# Designing a minibinder against a bacterial adenine methyltransferase

How does a small helical protein hold on to a surface where helices, strands and loops meet, and where hydrocarbon side chains lie beside polar and charged ones? It has to displace water, fit the shape beneath and compensate for any polar group it buries. That is the problem posed here by a bacterial adenine methyltransferase, and our candidate is a minibinder of 65 residues.

Target sequence: MFGHRVILADPPWRFENWSEAGEGRNPNQHYDCMSIADIKALPVGHLAARDCVLFCWVIDPLLPEALDVIRHWGFTYVTVGFTWAKQNRSGEGWFMGTGYYTRANPEVCLIARMGAPGLPKSRGVRQLVVEPVRAHSRKPDRIHADIEVMFDGPYLELFARAPRAGWTVWGNQTDKFGAAA

Starting binder: SEETEELESQYEGILLSIFVYAFKHGMDPEKVVEEAARRAAEYVKQGRLKEAKKALKRFKKELKQ

Computed backbone of the complex, before any changes:
Amino acid sequence: MFGHRVILADPPWRFENWSEAGEGRNPNQHYDCMSIADIKALPVGHLAARDCVLFCWVIDPLLPEALDVIRHWGFTYVTVGFTWAKQNRSGEGWFMGTGYYTRANPEVCLIARMGAPGLPKSRGVRQLVVEPVRAHSRKPDRIHADIEVMFDGPYLELFARAPRAGWTVWGNQTDKFGAAA
Amino acid sequence: SEETEELESQYEGILLSIFVYAFKHGMDPEKVVEEAARRAAEYVKQGRLKEAKKALKRFKKELKQ
């Protein structure tokens, strides 16, 4: 029934430092993040076609957990597909994030596969994505178009913030569907 | 049209959320989604995608009872 050849996911990874900041255990704030166990429990592999490519955004501190989640969903990790090098909101200069060791900047989107989806239609899509940070942790908009250049659909976006023609979207009705799970 | 395709995208997303709910709660996801689609079928046939979406939302609410 749901046989997507391409899945893009931006899971709302829960980061432990969030609770150590003394902001408390806010159940409604948890609504916007999910535990590793809850993310693993999603039937993502059941939504994939026999041959499927997964693009999955991760956060650096949880990279090992994200790889485990991807494996649990039934995918085999391949490589880093996109590296978003963050510019400041103005578009000038490099965003300087936080960090215990180094001041963070890039976010990575991993590529994993199920079955034998083959090579992309084009190898001209660049891994490095240089774009300004935006509100609400939005990822660069060009990622969907880049993926479409690489692979034909059907396409699924998990944890989507907006509809997109040609993509099945899940998560864009958060207060009525995503939260009620 | 682009607007129609976006509404179809949203409709499919609601069906997917019904699938996920059924899966998590030990229901038969395929049968549950088939029933949901059946309830929205007349609206879809008439091109009334907003009403089709509302029918699916109501169906999901009924599943939780």

Every structure and every effect of a substitution here is inferred from a computed model of the complex, and none is measured. At the start, the binder meets the target mainly through helix 1. Each variant is made from, and compared with, the best design so far, which we call the baseline.

1. On binder helix 1, Glu6 grazes the target's Ala165, and Val20 rests on the target's Pro43. What happens to binding if we go with E6R+V20I? Result: It is predicted to improve, and both substitutions enter the baseline. The binder shifts, bringing its Arg6 against target Pro163 and its Glu30 against target Met1, while its Ile20 reaches target Trp170 as well as Pro43. Isoleucine's extra carbon plausibly buries more nonpolar surface, but we cannot credit either substitution alone.

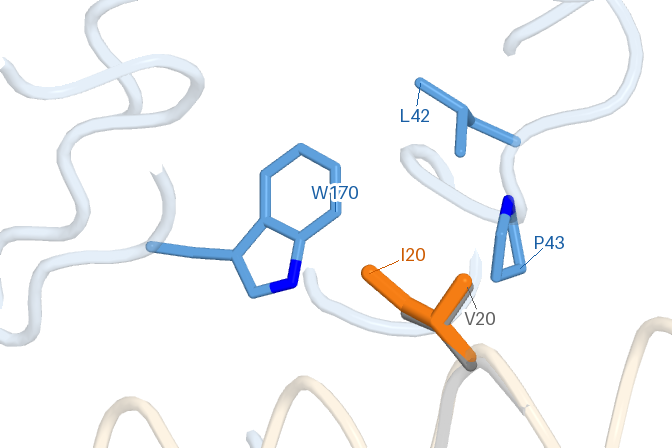
V20I beside target Leu42, Pro43 and Trp170, with the old side chain in gray, the new one in orange and target residues in blue. Dashes in these pictures mark polar contacts in a single prediction; the discussion ignores those that don't recur across predictions.

2. Binder Glu12, on helix 1, lies against target Thr168 and hydrogen-bonds to it, while binder Glu30, on helix 2, touches target Met1. What is the expected outcome of E12Y+E30I? Result: Probably much diminished binding, so the baseline stands. The model finds no reliable placement for the binder. A bulky tyrosine may fit poorly at position 12, though the change at 30 could also be responsible.

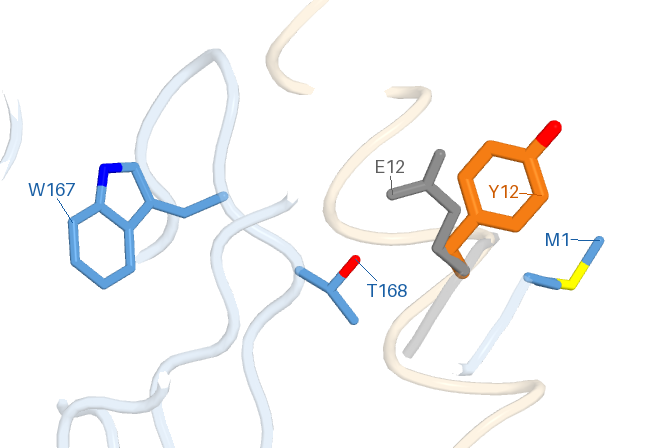
E12Y with target Met1, Trp167 and Thr168.

3. Lys24, farther along binder helix 1, has no lasting contact with the target. Rank K24L against the baseline: which binds more strongly? Result: The variant is predicted to be stronger, and we keep it. The new Leu24 settles against target Ala41. Leucine suits alanine's methyl group, and probably extends the nonpolar face of the helix.

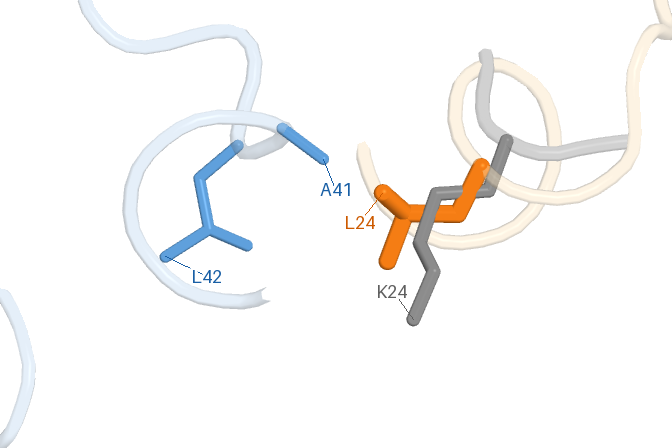
K24L with target Ala41 and Leu42.

4. Phe19 of binder helix 1 sits among the target's Phe2, Pro43, His46 and Leu47. Hypothetically, would F19W make the binder worse or better? Result: Worse, by prediction, so Phe19 stays. Tryptophan keeps those partners and adds target Met1, but binder Leu16 trades target Phe2 for Met1, and binder Glu30 loses Met1. The larger ring seems to disturb its neighbors' packing.

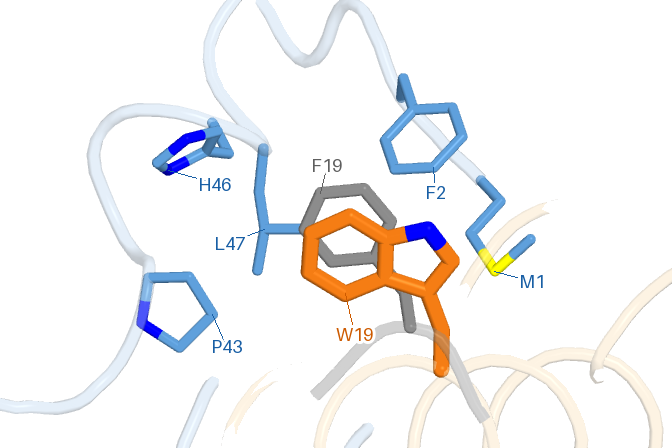
F19W among target Met1, Phe2, Pro43, His46 and Leu47.

5. Leu16, on binder helix 1, nestles against target Phe2, Leu47, Leu156 and Trp170. Should L16Y go into an affinity-maturation round? Result: No; it severely undermines predicted binding. No dependable arrangement of the complex emerges. Tyrosine is probably too long for this hydrophobic cluster, and its hydroxyl would be costly to bury without a partner.

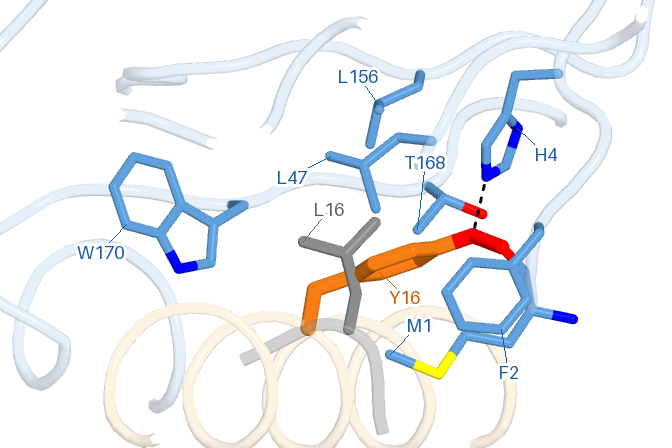
L16Y with nearby target residues, including Phe2, Leu47, Leu156 and Trp170.

6. Ile20 of binder helix 1 spans target Pro43 and Trp170. Is binding lost with I20M? Result: Yes, computed binding declines, and we retain isoleucine. Methionine touches the same partners, but packing disappears between binder Glu12 and target Thr168, binder Phe23 and target His46, and binder Leu24 and target Ala41. Although binder Leu16 gains target Thr168, the longer, more flexible side chain may seat the helix less well overall.

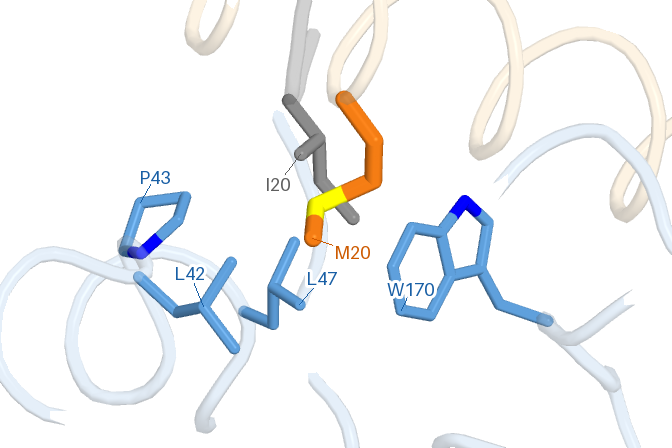
I20M with target Leu42, Pro43, Leu47 and Trp170.

7. Binder Leu24, in helix 1, leans on target Ala41. What happens to binding with L24P? Result: It is predicted to weaken, so leucine remains. Proline makes no sustained contact with the target. It also lacks the backbone NH that helical hydrogen bonding needs, so it may distort the helix too.

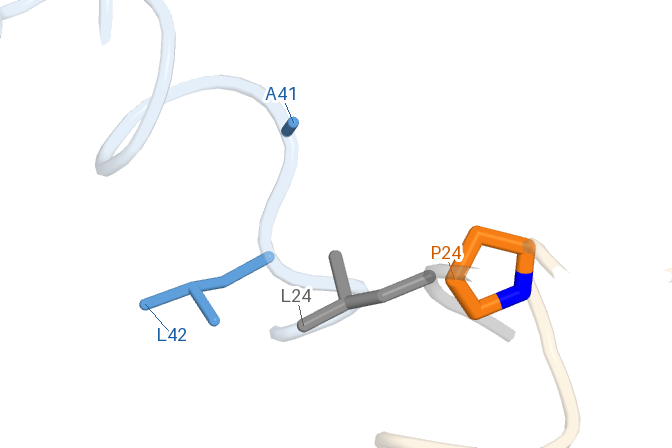
L24P with target Ala41 and Leu42.

8. Return to binder Phe19 and its target partners Phe2, Pro43, His46 and Leu47. What outcome should we expect from F19L? Result: Probably a large loss of binding in the model, and the baseline is unchanged. Leucine touches only target Met1 and Phe2, and the binder moves: its Ser17 meets target Asp175, its Leu16 leaves target Leu156, and its Glu30 leaves Met1. Taken with F19W, this suggests that phenylalanine has the reach leucine lacks, without tryptophan's bulk.

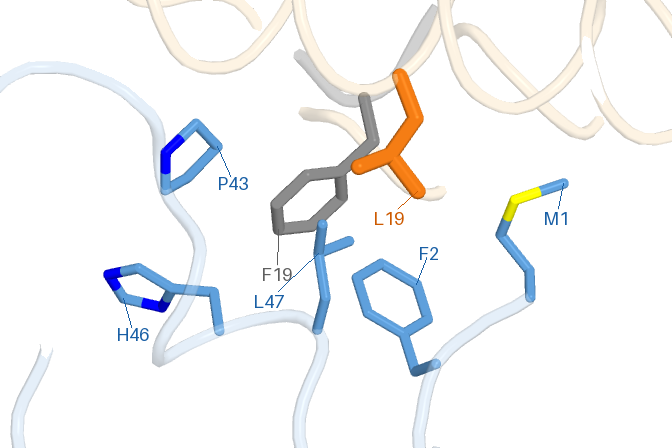
F19L among target Met1, Phe2, Pro43, His46 and Leu47.

9. Binder Leu16 still contacts target Phe2, Leu47, Leu156 and Trp170. Which binds more strongly, L16I or the baseline? Result: The variant appears stronger in the model and becomes the baseline. Isoleucine has the same partners, so the contacts do not explain the gain. Perhaps branching nearer the backbone gives a closer fit at the same size.

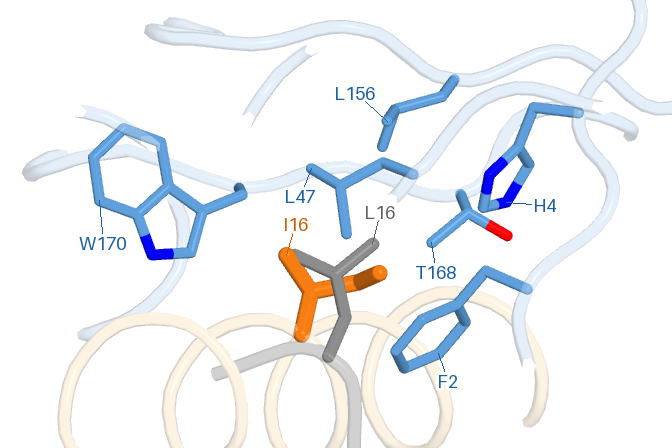
L16I among target Phe2, His4, Leu47, Leu156, Thr168 and Trp170.

10. Neither Ala37 on binder helix 2 nor Lys53 on helix 3 consistently touches the target. Would A37R+K53V make the binder worse or better? Result: Better, as computed, and both are carried forward. Binder Arg37 only brushes target Met1, and Val53 stays off the interface. Meanwhile, binder Arg6 and Glu34 lose their packing against target Pro163 and Met1, respectively. These contacts neither account for the gain nor tell us which substitution matters.

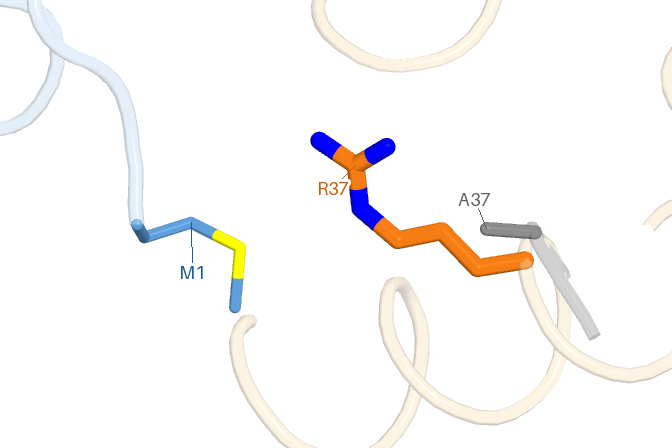
A37R with target Met1.

11. Arg6, early in binder helix 1, now has no regular partner on the target. Does R6F belong in an affinity-maturation round? Result: It is optional; predicted binding is about the same, and the baseline keeps arginine. The ring meets target Pro163, Lys176 and Phe177, and binder Gln10 hydrogen-bonds to the backbone of target Asp175, while binder Glu12 stops packing against target Thr168. A broader interface need not be a more favorable one.

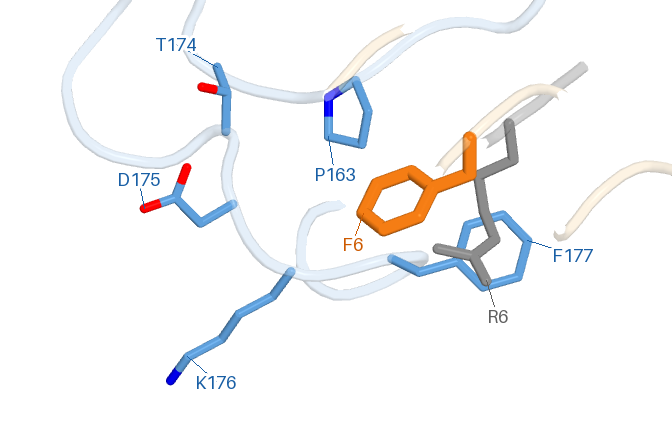
R6F with target Pro163, Thr174, Asp175, Lys176 and Phe177.

12. Binder Ile20 still lies on target Pro43 and Trp170, now with Ile16 a turn away on its own helix. Is binding lost with I20M in this setting? Result: Yes, modelled binding declines again, and Ile20 stays. Methionine keeps both partners, so the contacts offer no explanation. One possibility is that its flexible chain costs more to immobilize.

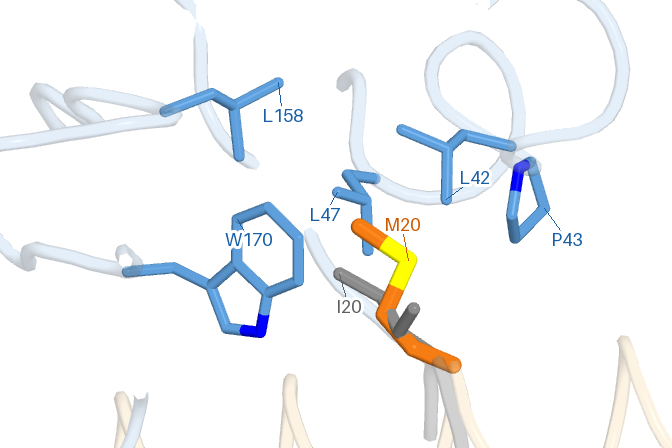
I20M with target Leu42, Pro43, Leu47, Leu158 and Trp170.

13. On binder helix 1, Leu15 touches target Phe2, and Ile16 now contacts target Phe2, His4, Leu47, Leu156 and Trp170. What happens if we go with L15F+I16Q? Result: Predicted binding gets far weaker, and we keep neither. The binder can no longer be placed with confidence. Burying glutamine's polar amide among hydrophobic groups is a likely cause, although the new ring at 15 may contribute.

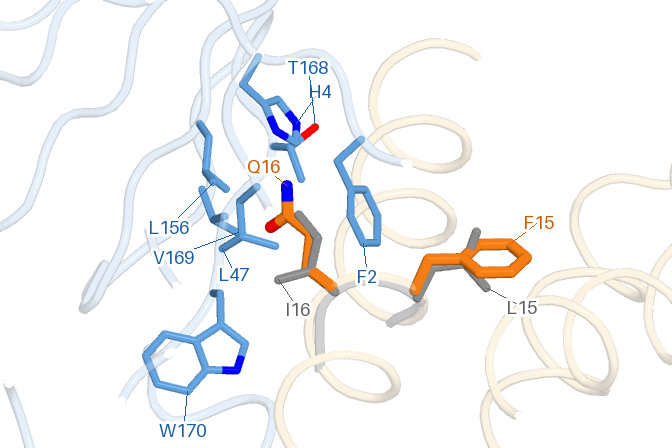
L15F+I16Q laid onto the earlier design's pose, with target residues including Phe2, His4, Leu47, Leu156 and Trp170.

14. Binder Ile20 covers target Pro43 and Trp170, while binder Arg37, on helix 2, skims target Met1. What is the expected outcome of I20S+R37L? Result: Greatly diminished binding is predicted, so the baseline holds. The binder docks differently, with its Ser20 hydrogen-bonded to target Tyr31 and its Leu37 against target His46. A small polar serine may give up the packing that positions helix 1, but its effect cannot be separated from leucine's.

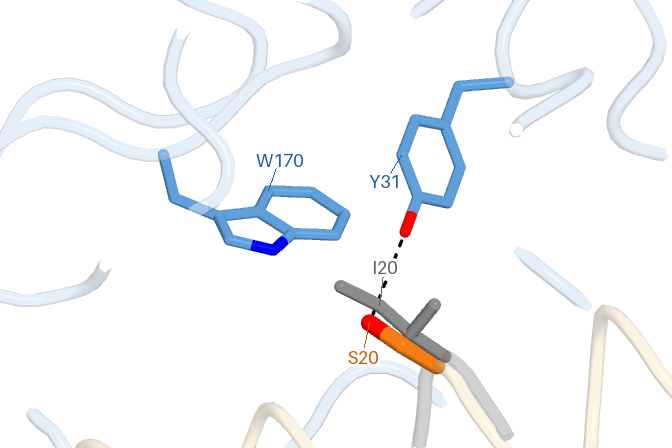
I20S with target Tyr31 and Trp170, the old binder laid onto the new pose.

15. Phe19 and Phe23, a turn apart on binder helix 1, share target Pro43 and His46, and Phe19 also touches target Met1, Phe2 and Leu47. Rank F19W+F23R against the baseline: which is stronger? Result: The baseline, by a wide predicted margin, so it stays. Binder Trp19 keeps all but Met1, and binder Arg23 retains both partners and hydrogen-bonds to His46. Binder Glu5 and Ile16 gain target Ala165 and Thr168, respectively. These contacts hardly explain the drop. Tryptophan is unfavorable alone in variant 4, and placing a charge beside the target's proline may add a penalty.

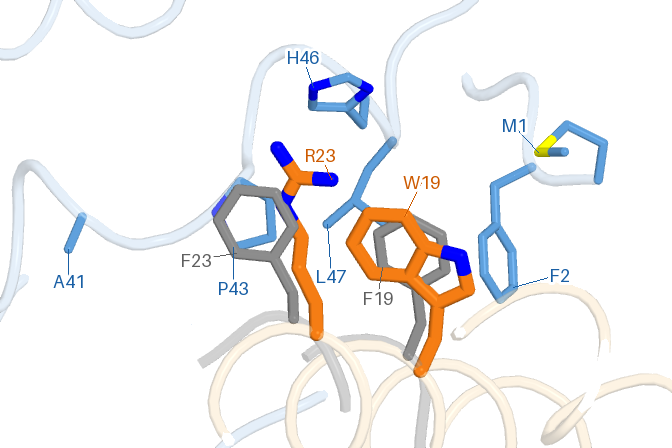
F19W+F23R with target Met1, Phe2, Ala41, Pro43, His46 and Leu47.

16. Ala55, on binder helix 3, makes no persistent target contact. Should A55V go into an affinity-maturation round? Result: It is optional; computed binding seems unaffected, and we leave it out. Valine does not engage the target either, which probably explains why its added bulk matters so little.

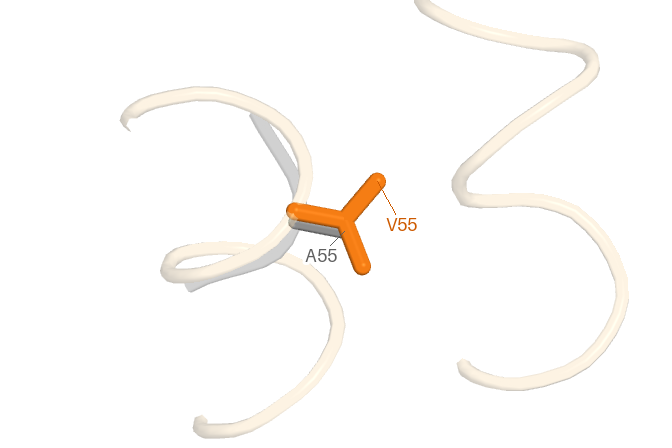
A55V, with no target residue close enough to be drawn.

17. Glu12 on binder helix 1 rests against target Thr168, and Glu34 on helix 2 just reaches target Met1. Is binding lost with E12L+E34D? Result: No, it is predicted to be preserved, but without a gain the baseline stands. Binder Leu12 touches target Phe2 as well as Thr168, and binder Asp34 still only grazes Met1. Binder Ser9 loses its hydrogen bond to the backbone of target Trp167. Gains and losses may cancel, and a charge at position 12 seems dispensable.

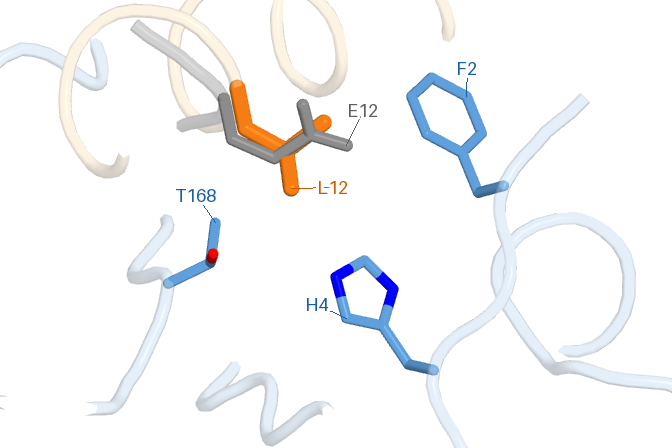
E12L with target Phe2, His4 and Thr168.

The best design overall is variant 10, which carries E6R+L16I+V20I+K24L+A37R+K53V. It is predicted to bind far better than the starting design, and its interface is modelled with confidence.

Final binder: SEETERLESQYEGILISIFIYAFLHGMDPEKVVEEARRRAAEYVKQGRLKEAVKALKRFKKELKQ

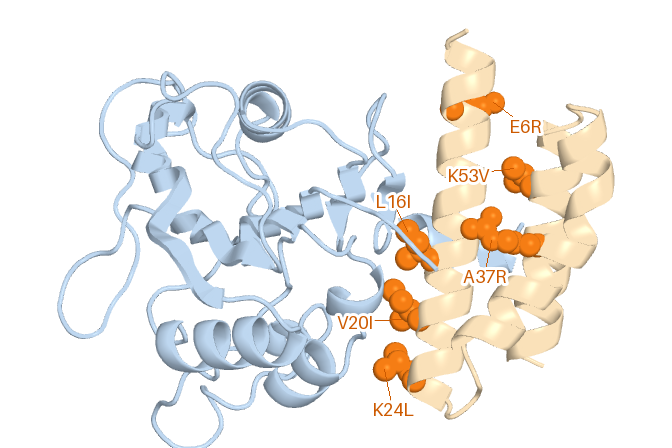
The whole final complex, with the target in pale blue, the binder in pale orange and the side chains that differ from the start as orange spheres.

So what does this target want from a binder? The predictions favor a closely fitted hydrophobic stripe along helix 1, at binder positions 16, 19, 20, 23 and 24. Of the side chains tried, isoleucine does best at 16, against target Phe2, Leu47, Leu156 and Trp170, and is also favored at 20, against target Pro43 and Trp170. Phenylalanine at 19 outperforms both a larger and a smaller replacement. Phenylalanine at 23 covers target Pro43 and His46, although it is never varied alone, and leucine at 24 carries the stripe to target Ala41.

Polar contacts border this stripe, their separate contributions untested: binder Ser9 hydrogen-bonds to the backbone of target Trp167, while target Asp175 forms a hydrogen bond with binder Ser17 and a salt bridge with binder Lys60. Extra nonpolar contact from binder positions 6 and 12 brings no evident gain. The predictions disfavor tyrosine at 16, tryptophan or leucine at 19, methionine at 20 and proline at 24. Less certainly, because the evidence comes from paired substitutions, they also disfavor polar or charged side chains at 16, 20 and 23.